Student: The starting design is an antibody Fv with these chains: VH: QVQLLESGAELARPGASVKLSCKASGYTSPFAWMQWVRQRPGQGLEWIGAILLVDGYTRYSQKFKGKATLTADTSSSTASMQLSSLASEDSAVYYCARSFHLLDYWGQGTSVTVSS VL: DIQMTQSPSSLSASLGGKVTITCKANQDIRNQLAWYQHKPGKGPRLLIYYASSLQSGISSRFSGSGSGRDYSFSISNLEPEDAATYYCLQAFSRPRTFGGGTKLEIK

Its target is an F-box domain-containing protein from Panagrolaimus: MSNPRTFVRVPLSDFPTDVLKWIKINANPKMLFKLMKCCKYFQDFPEFPFFVVKQFCTIEHWFFETLDGKFLTYKGEQEFEKINKNLWITDILAINGQANIFSSVFPKIAVCEARKLSFSCQKLSFDEFKFLTCSGNVKYLDITKTFINHENGDPVYIDSILKCVPNVEIFKW

Co-folded model of the target and the binder:
Amino acid sequence: MSNPRTFVRVPLSDFPTDVLKWIKINANPKMLFKLMKCCKYFQDFPEFPFFVVKQFCTIEHWFFETLDGKFLTYKGEQEFEKINKNLWITDILAINGQANIFSSVFPKIAVCEARKLSFSCQKLSFDEFKFLTCSGNVKYLDITKTFINHENGDPVYIDSILKCVPNVEIFKW
Amino acid sequence: QVQLLESGAELARPGASVKLSCKASGYTSPFAWMQWVRQRPGQGLEWIGAILLVDGYTRYSQKFKGKATLTADTSSSTASMQLSSLASEDSAVYYCARSFHLLDYWGQGTSVTVSS
Amino acid sequence: DIQMTQSPSSLSASLGGKVTITCKANQDIRNQLAWYQHKPGKGPRLLIYYASSLQSGISSRFSGSGSGRDYSFSISNLEPEDAATYYCLQAFSRPRTFGGGTKLEIK
Repeated sequence: MSNPRTFVRVPLSDFPTDVLKWIKINANPKMLFKLMKCCKYFQDFPEFPFFVVKQFCTIEHWFFETLDGKFLTYKGEQEFEKINKNLWITDILAINGQANIFSSVFPKIAVCEARKLSFSCQKLSFDEFKFLTCSGNVKYLDITKTFINHENGDPVYIDSILKCVPNVEIFKW
Repeated sequence: QVQLLESGAELARPGASVKLSCKASGYTSPFAWMQWVRQRPGQGLEWIGAILLVDGYTRYSQKFKGKATLTADTSSSTASMQLSSLASEDSAVYYCARSFHLLDYWGQGTSVTVSS
Repeated sequence: DIQMTQSPSSLSASLGGKVTITCKANQDIRNQLAWYQHKPGKGPRLLIYYASSLQSGISSRFSGSGSGRDYSFSISNLEPEDAATYYCLQAFSRPRTFGGGTKLEIK
């Protein structure tokens, strides 16, 4: 019986229905994203649980840029909260323009592979920050007027922040 | 409050090149796009292209590929557009606009006149 | 490329009146439509985005509606300062494309 972690060798055109169902339920988000990029079947997959975007930005207007270069504007936090799919961000996450909206945005982020992170006037826990930076892809980090604290409220110092972004090229705080 | 300072009017001969600049001041972000739009005499607005300030990534209207070249200097928040191989149909007012998605703030326009 | 057909090309209207301008896209643009005001010697000004959302600082006399391919823009209680050329813009994809414009004259 194939484990989903050994699945990569099976041709898509030959997938039994129960294997496809297993993948939909059990494959981790990164595996599903790679399958979507490599296999047309998964691109049109109605049960794919992620909204994959290059960019999510809250500066001035809340919008996404999709992988195929389309732009979708939202009327802010209330409309954003109605989105049923979890976000997968591949390049830019910018949460700016309005203070203290991070707690409304973060629960909808399933995968963050962004190369550019910008937070202005936000409050994050250190665990949330580690989640957003765990890909190791961050090259631009701006946390101007943003507070990152441990869950107990204790401050997180700059050296701990920098350890989360080992490949950062531009850092603003 | 965002302000866009565009370079001054240009008078050029056919076949020449000109370089227009647009400097943003006030609130800005490296995730802003600087976009360029032209208006020929008696015509509407035409989108030329856009450049992302943080990394210089560009997108062009197909009509302007080979005609316009966009560059940016992130340290000075300045975007430039070079127009090459000028012809009389390139005579127009050229606008820059700063945006994250839409063209929210615009410059006053730079007039380019191509004459023999 | 997405084409935008804007009509009418010109309008004349009285102070205190109401005008309506339309734009039609050649494909569905998912409400990613904006309206701009352009006065001589100045850069355009954003009025409406997402088909119907009023830009910050813009009078509620301006309104927008529509969906799919068909969009409308209205100005109520016309003031002398409303004399301008108005443009729609599709913001769904690149290249961005404008409507042909509507020149509004106030009598």

How does it sit?

Tutor: All structures and binding effects here are computed, not measured. H: and L: mark the antibody's heavy and light chains, each numbered sequentially; target residues have no prefix.

The light chain lies along the target's K70–T73 strand. CDR-H3 covers I59, E60, H61 and F63, while H:F31 rests on a patch including I92 and Y140. Salt bridges join H:D55 to K116 and H:R98 to E60. Each candidate is made from the template, the best design so far.

Student: H:P30 touches Y140, and H:F31 touches I92, A94, K116, S118 and Y140. Does H:P30→V with H:F31→Y enhance predicted affinity?

Tutor: No, it is comparable, so the template stays. Valine keeps Y140, while tyrosine loses A94 and K116. The patch seems to tolerate this pair.

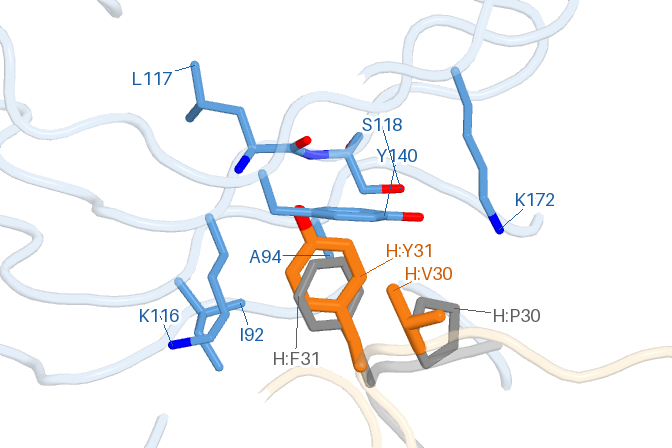
H:P30→V and H:F31→Y near I92, S118 and Y140, with old side chains gray, new ones orange and target residues blue. In every panel, a dashed line is a polar contact in that particular model; the text counts only contacts that most of the models share.

Student: L:F92 lies against K70 and L72, and its backbone hydrogen-bonds to that of F71. Does L:F92→S hurt or help?

Tutor: It hurts predicted binding badly, and the antibody can no longer be placed reliably. Serine could make the same backbone bond, so the missing ring is the likely cause.

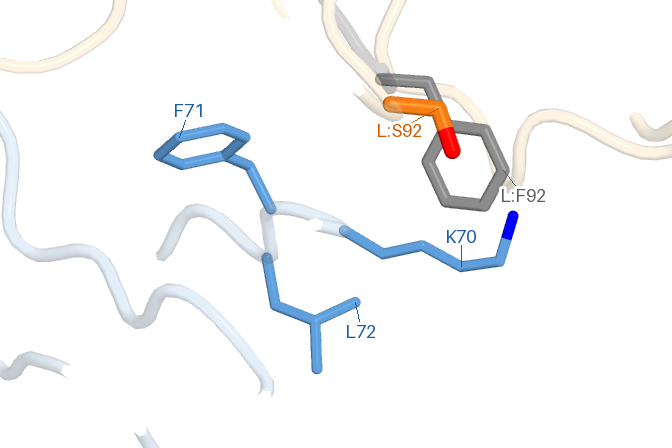
L:F92→S beside K70, F71 and L72.

Student: What is your verdict on L:F92→W at that site, together with H:Y27→H, where tyrosine grazes I59?

Tutor: Neither help nor hindrance is predicted. Tryptophan keeps the old contacts and adds packing against F71, H:H27 has no lasting contact, and L:Y50 loses its packing on T73. Another large aromatic apparently serves at L:92.

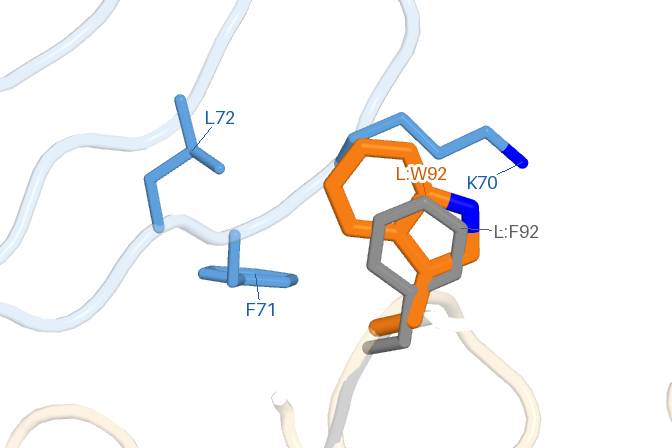
L:F92→W beside K70, F71 and L72.

Student: L:Q32 touches F71, L72 and T73, hydrogen-bonding to T73's backbone and side chain. How does L:Q32→S rank against the template?

Tutor: They look equivalent in the prediction. Serine bonds only to F71's backbone, and L:Y49 leaves T73. New links may compensate: L:Y50 bonds to T73's backbone, and L:R94 forms a salt bridge with E65.

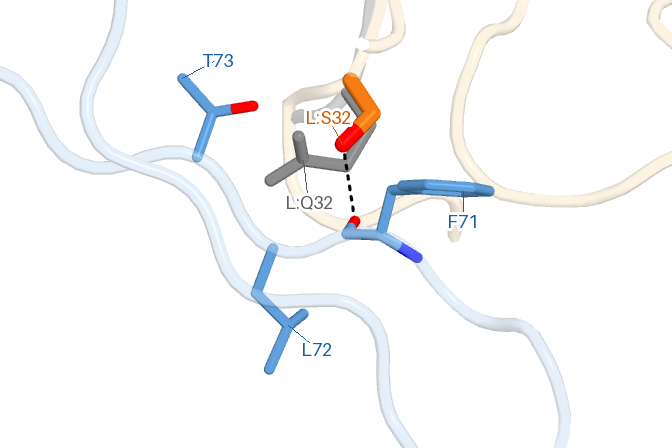
L:Q32→S beside F71, L72 and T73.

Student: H:F100 rests on I59, E60 and F63. Is H:F100→Y, with L:F92→E beside K70 and L72, expected to increase affinity?

Tutor: No, a large decrease is expected, with no dependable pose. Losing the L:92 ring is a plausible cause, given the serine result there, but the edits' effects cannot be separated.

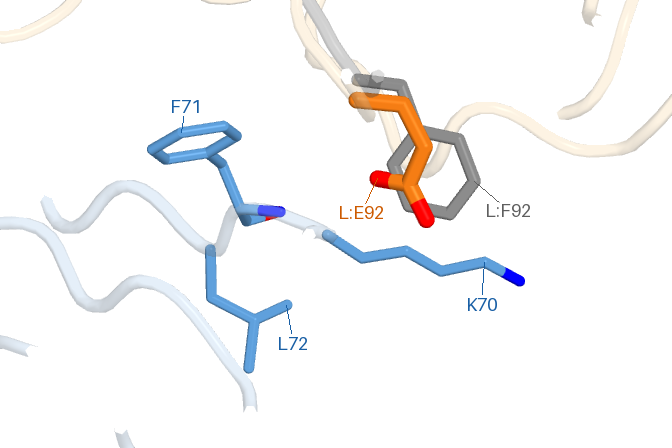
L:F92→E beside K70, F71 and L72.

Student: Back at the glutamine bonded to T73, does the antibody bind better with L:Q32→E?

Tutor: Yes, it is predicted to, and this becomes the template. Glutamate keeps glutamine's reach and contacts. L:S53 gains a hydrogen bond to K75, L:R94 pairs with E65, and L:Y49 leaves T73. Those last two changes also accompany serine, so the advantage may instead come from negative charge near a strand flanked by K70 and K75.

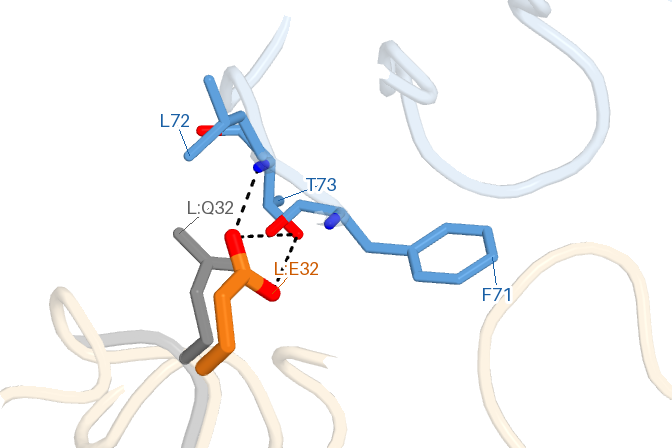
L:Q32→E beside F71, L72 and T73.

Student: H:H101 sits against F63 and F71 and hydrogen-bonds to T73. Does H:H101→R show enhanced affinity?

Tutor: No, modelled affinity is comparable. Arginine keeps those contacts and adds H61; H:F31 gains L117, while H:F100 loses F63. Either side chain can apparently supply both packing and the hydrogen bond.

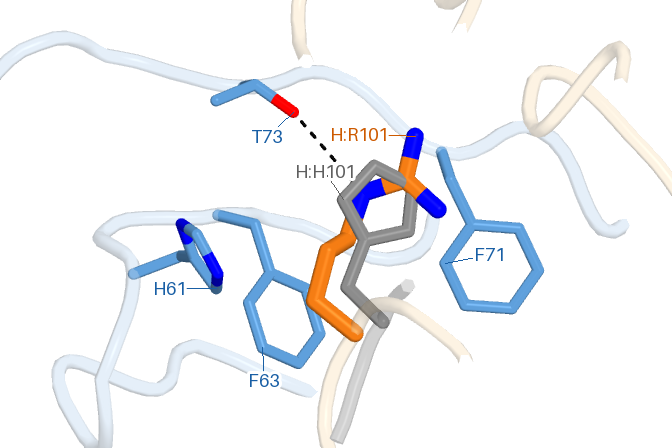
H:H101→R among H61, F63, F71 and T73.

Student: Say whether H:H101→F at that site hurts or helps when paired with H:D104→E, where aspartate sits near the likewise negative E60.

Tutor: The pair hurts predicted binding. Phenylalanine contacts H61, F63 and F71 but cannot hydrogen-bond to T73, and glutamate remains near E60. The lost bond may be responsible, though the longer acid could contribute.

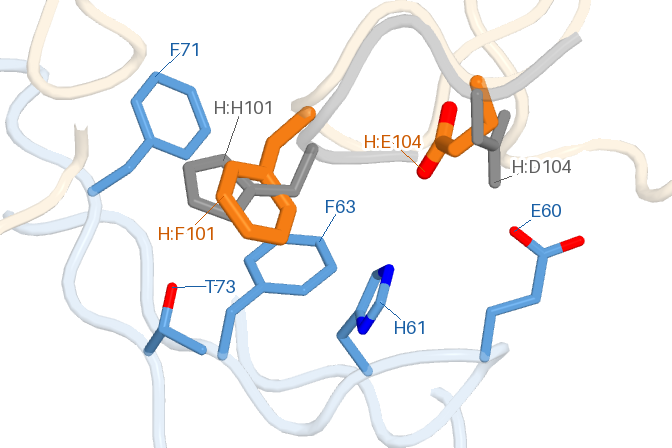
H:H101→F and H:D104→E near E60, F63, F71 and T73.

Student: L:Y50 leans on T73 and K75. Is L:Y50→W a help, a hindrance or neither?

Tutor: Neither, by the prediction. Tryptophan touches the same residues, so its larger ring seems to add nothing useful.

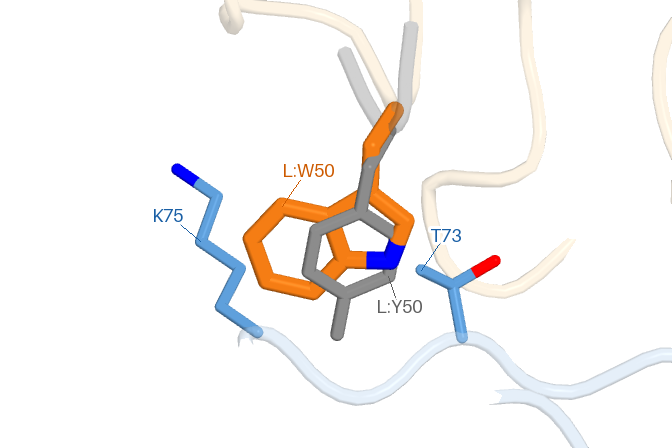
L:Y50→W beside T73 and K75.

Student: L:S53 bonds to K75, while L:F92 now touches K70 and bonds to F71's backbone. Which binds more strongly, the template or L:S53→D with L:F92→E?

Tutor: The template, by a wide predicted margin. Aspartate forms a salt bridge with K75, glutamate keeps both contacts, and L:S93 loses K70. These contacts hardly explain so large a drop, but it fits a preference for a ring at L:92.

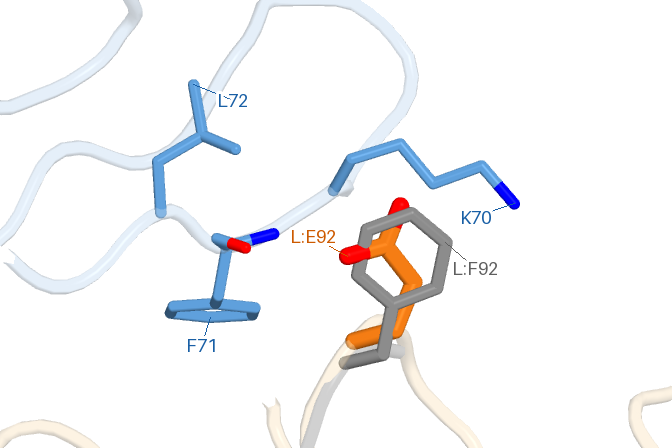
L:F92→E beside K70, F71 and L72.

Student: H:L52 only brushes I92, as H:L102 now does H61. Should H:L52→F with H:L102→D increase affinity?

Tutor: No, a large decrease is expected, and the pose becomes uncertain. Another acid near E60 could be repelled, or the phenylalanine could crowd its neighbours; neither edit is tested alone.

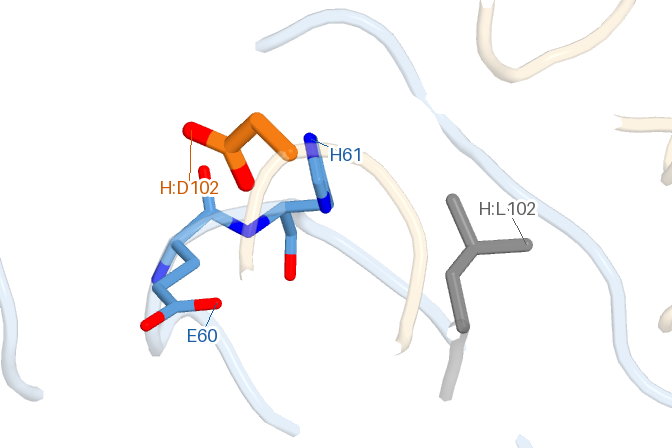
H:L102→D near E60 and H61, with the candidate overlaid on the template's pose.

Student: L:S93 touches K70. Is binding better with L:S93→V?

Tutor: Yes, predicted binding improves, and the edit joins the template. Valine still touches K70, and H:F31 gains L117. A nonpolar side chain probably suits the hydrocarbon stem of the lysine better than serine does.

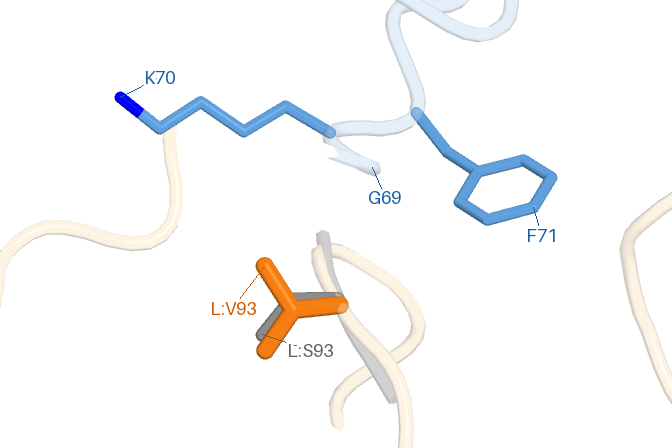
L:S93→V beside G69, K70 and F71.

Student: Neither H:S29 nor H:S99 holds a steady contact with the target. Does H:S29→H with H:S99→G enhance affinity?

Tutor: Yes, computed affinity is enhanced, and both carry forward. Histidine reaches I59 and hydrogen-bonds to S118. That is a plausible source of the gain, but glycine, though it makes no stable contact, might help CDR-H3 settle.

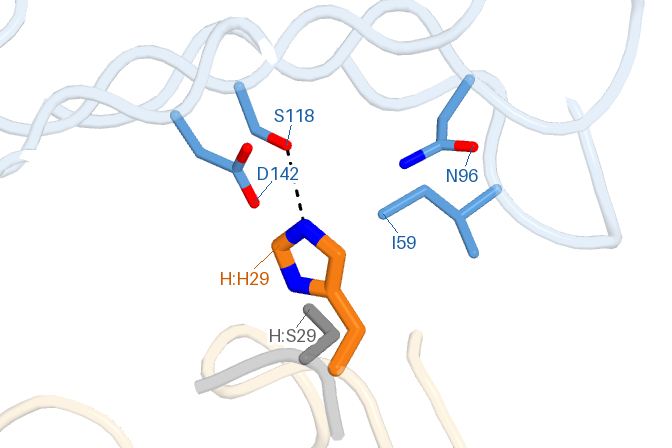
H:S29→H near I59, N96, S118 and D142.

Student: H:Y57 also lacks a consistent partner on the target. Does H:Y57→E hurt or help?

Tutor: It helps in the prediction and enters the template. Glutamate forms a salt bridge with K54, which seems to outweigh having the acidic D91 nearby.

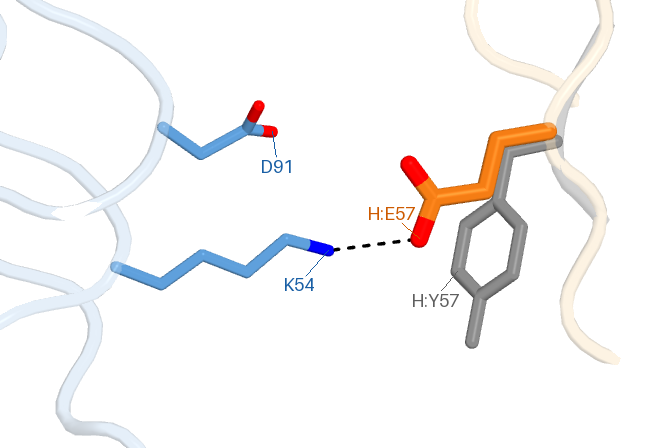
H:Y57→E near K54 and D91.

Student: What is your verdict on H:H29→K, replacing the histidine that meets I59 and S118?

Tutor: A predicted hindrance. Lysine keeps I59 but loses the S118 bond. H:E57 trades K54 for R115 and K116, and two template contacts disappear: H:F100 with C57, and H:D104 with H61. Histidine's bond may help hold the heavy chain in position.

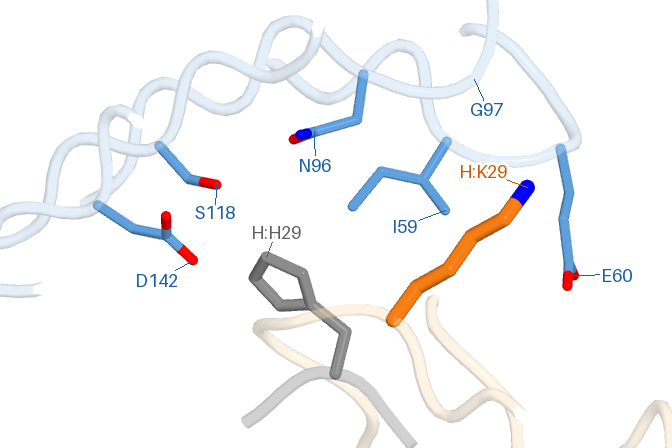
H:H29→K near I59, E60, S118 and D142.

Student: H:H101 and L:E32 both touch F71 and bond to T73. Rank H:H101→R with L:E32→S against the template.

Tutor: The template is predicted to bind far more strongly. Arginine keeps its T73 bond, but serine bonds only to F71's backbone. L:Y50 gains a bond to T73's backbone, while H:F100 loses C57, and H:L102 and H:D104 lose H61. Removing the favourable glutamate probably contributes, although each new residue is neutral alone on an earlier template, so the combination may matter.

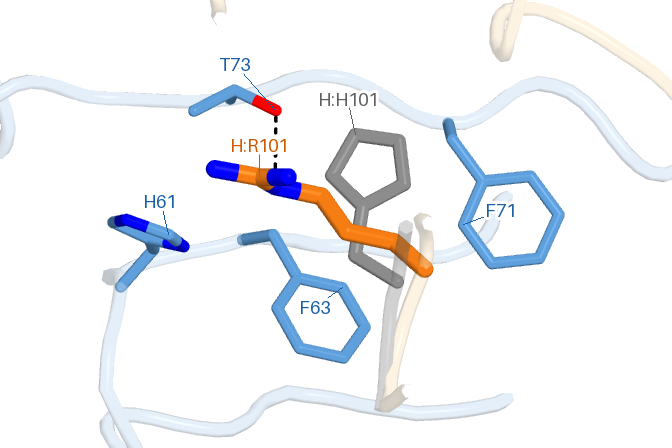
H:H101→R among H61, F63, F71 and T73.

Student: Which design is best overall?

Tutor: The one carrying L:Q32→E, L:S93→V, H:S29→H, H:S99→G and H:Y57→E. It has a confidently modelled interface and is predicted to bind far better than the start: VH: QVQLLESGAELARPGASVKLSCKASGYTHPFAWMQWVRQRPGQGLEWIGAILLVDGETRYSQKFKGKATLTADTSSSTASMQLSSLASEDSAVYYCARGFHLLDYWGQGTSVTVSS VL: DIQMTQSPSSLSASLGGKVTITCKANQDIRNELAWYQHKPGKGPRLLIYYASSLQSGISSRFSGSGSGRDYSFSISNLEPEDAATYYCLQAFVRPRTFGGGTKLEIK

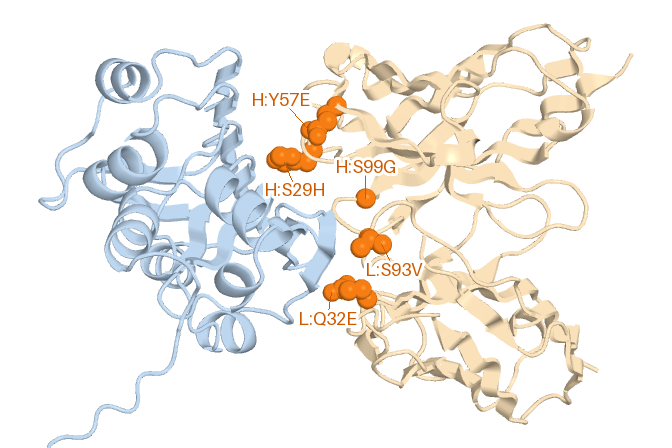
The final complex, with the target pale blue, the antibody pale orange and side chains that differ from the start as orange spheres.

Student: What does this target want from a binder?

Tutor: Along the K70–T73 strand, the predictions favor a large aromatic at L:92, valine at L:93, glutamate at L:32, and a residue at H:101 that both packs and bonds to T73, such as histidine or arginine. Elsewhere they favor histidine at H:29 reaching S118, seen only alongside H:G99, and glutamate at H:57 facing K54. Aromatics at H:31 and H:100 and the salt bridges to K116 and E60 persist from the start, though their individual worth is untested.

The predictions argue against serine at L:92 and lysine at H:29. Less certainly, because the edits come in pairs, they disfavor acids at L:92 or H:102 and giving up the T73 bonds of H:101 or L:E32. Simply enlarging an aromatic that already fits brings no predicted gain.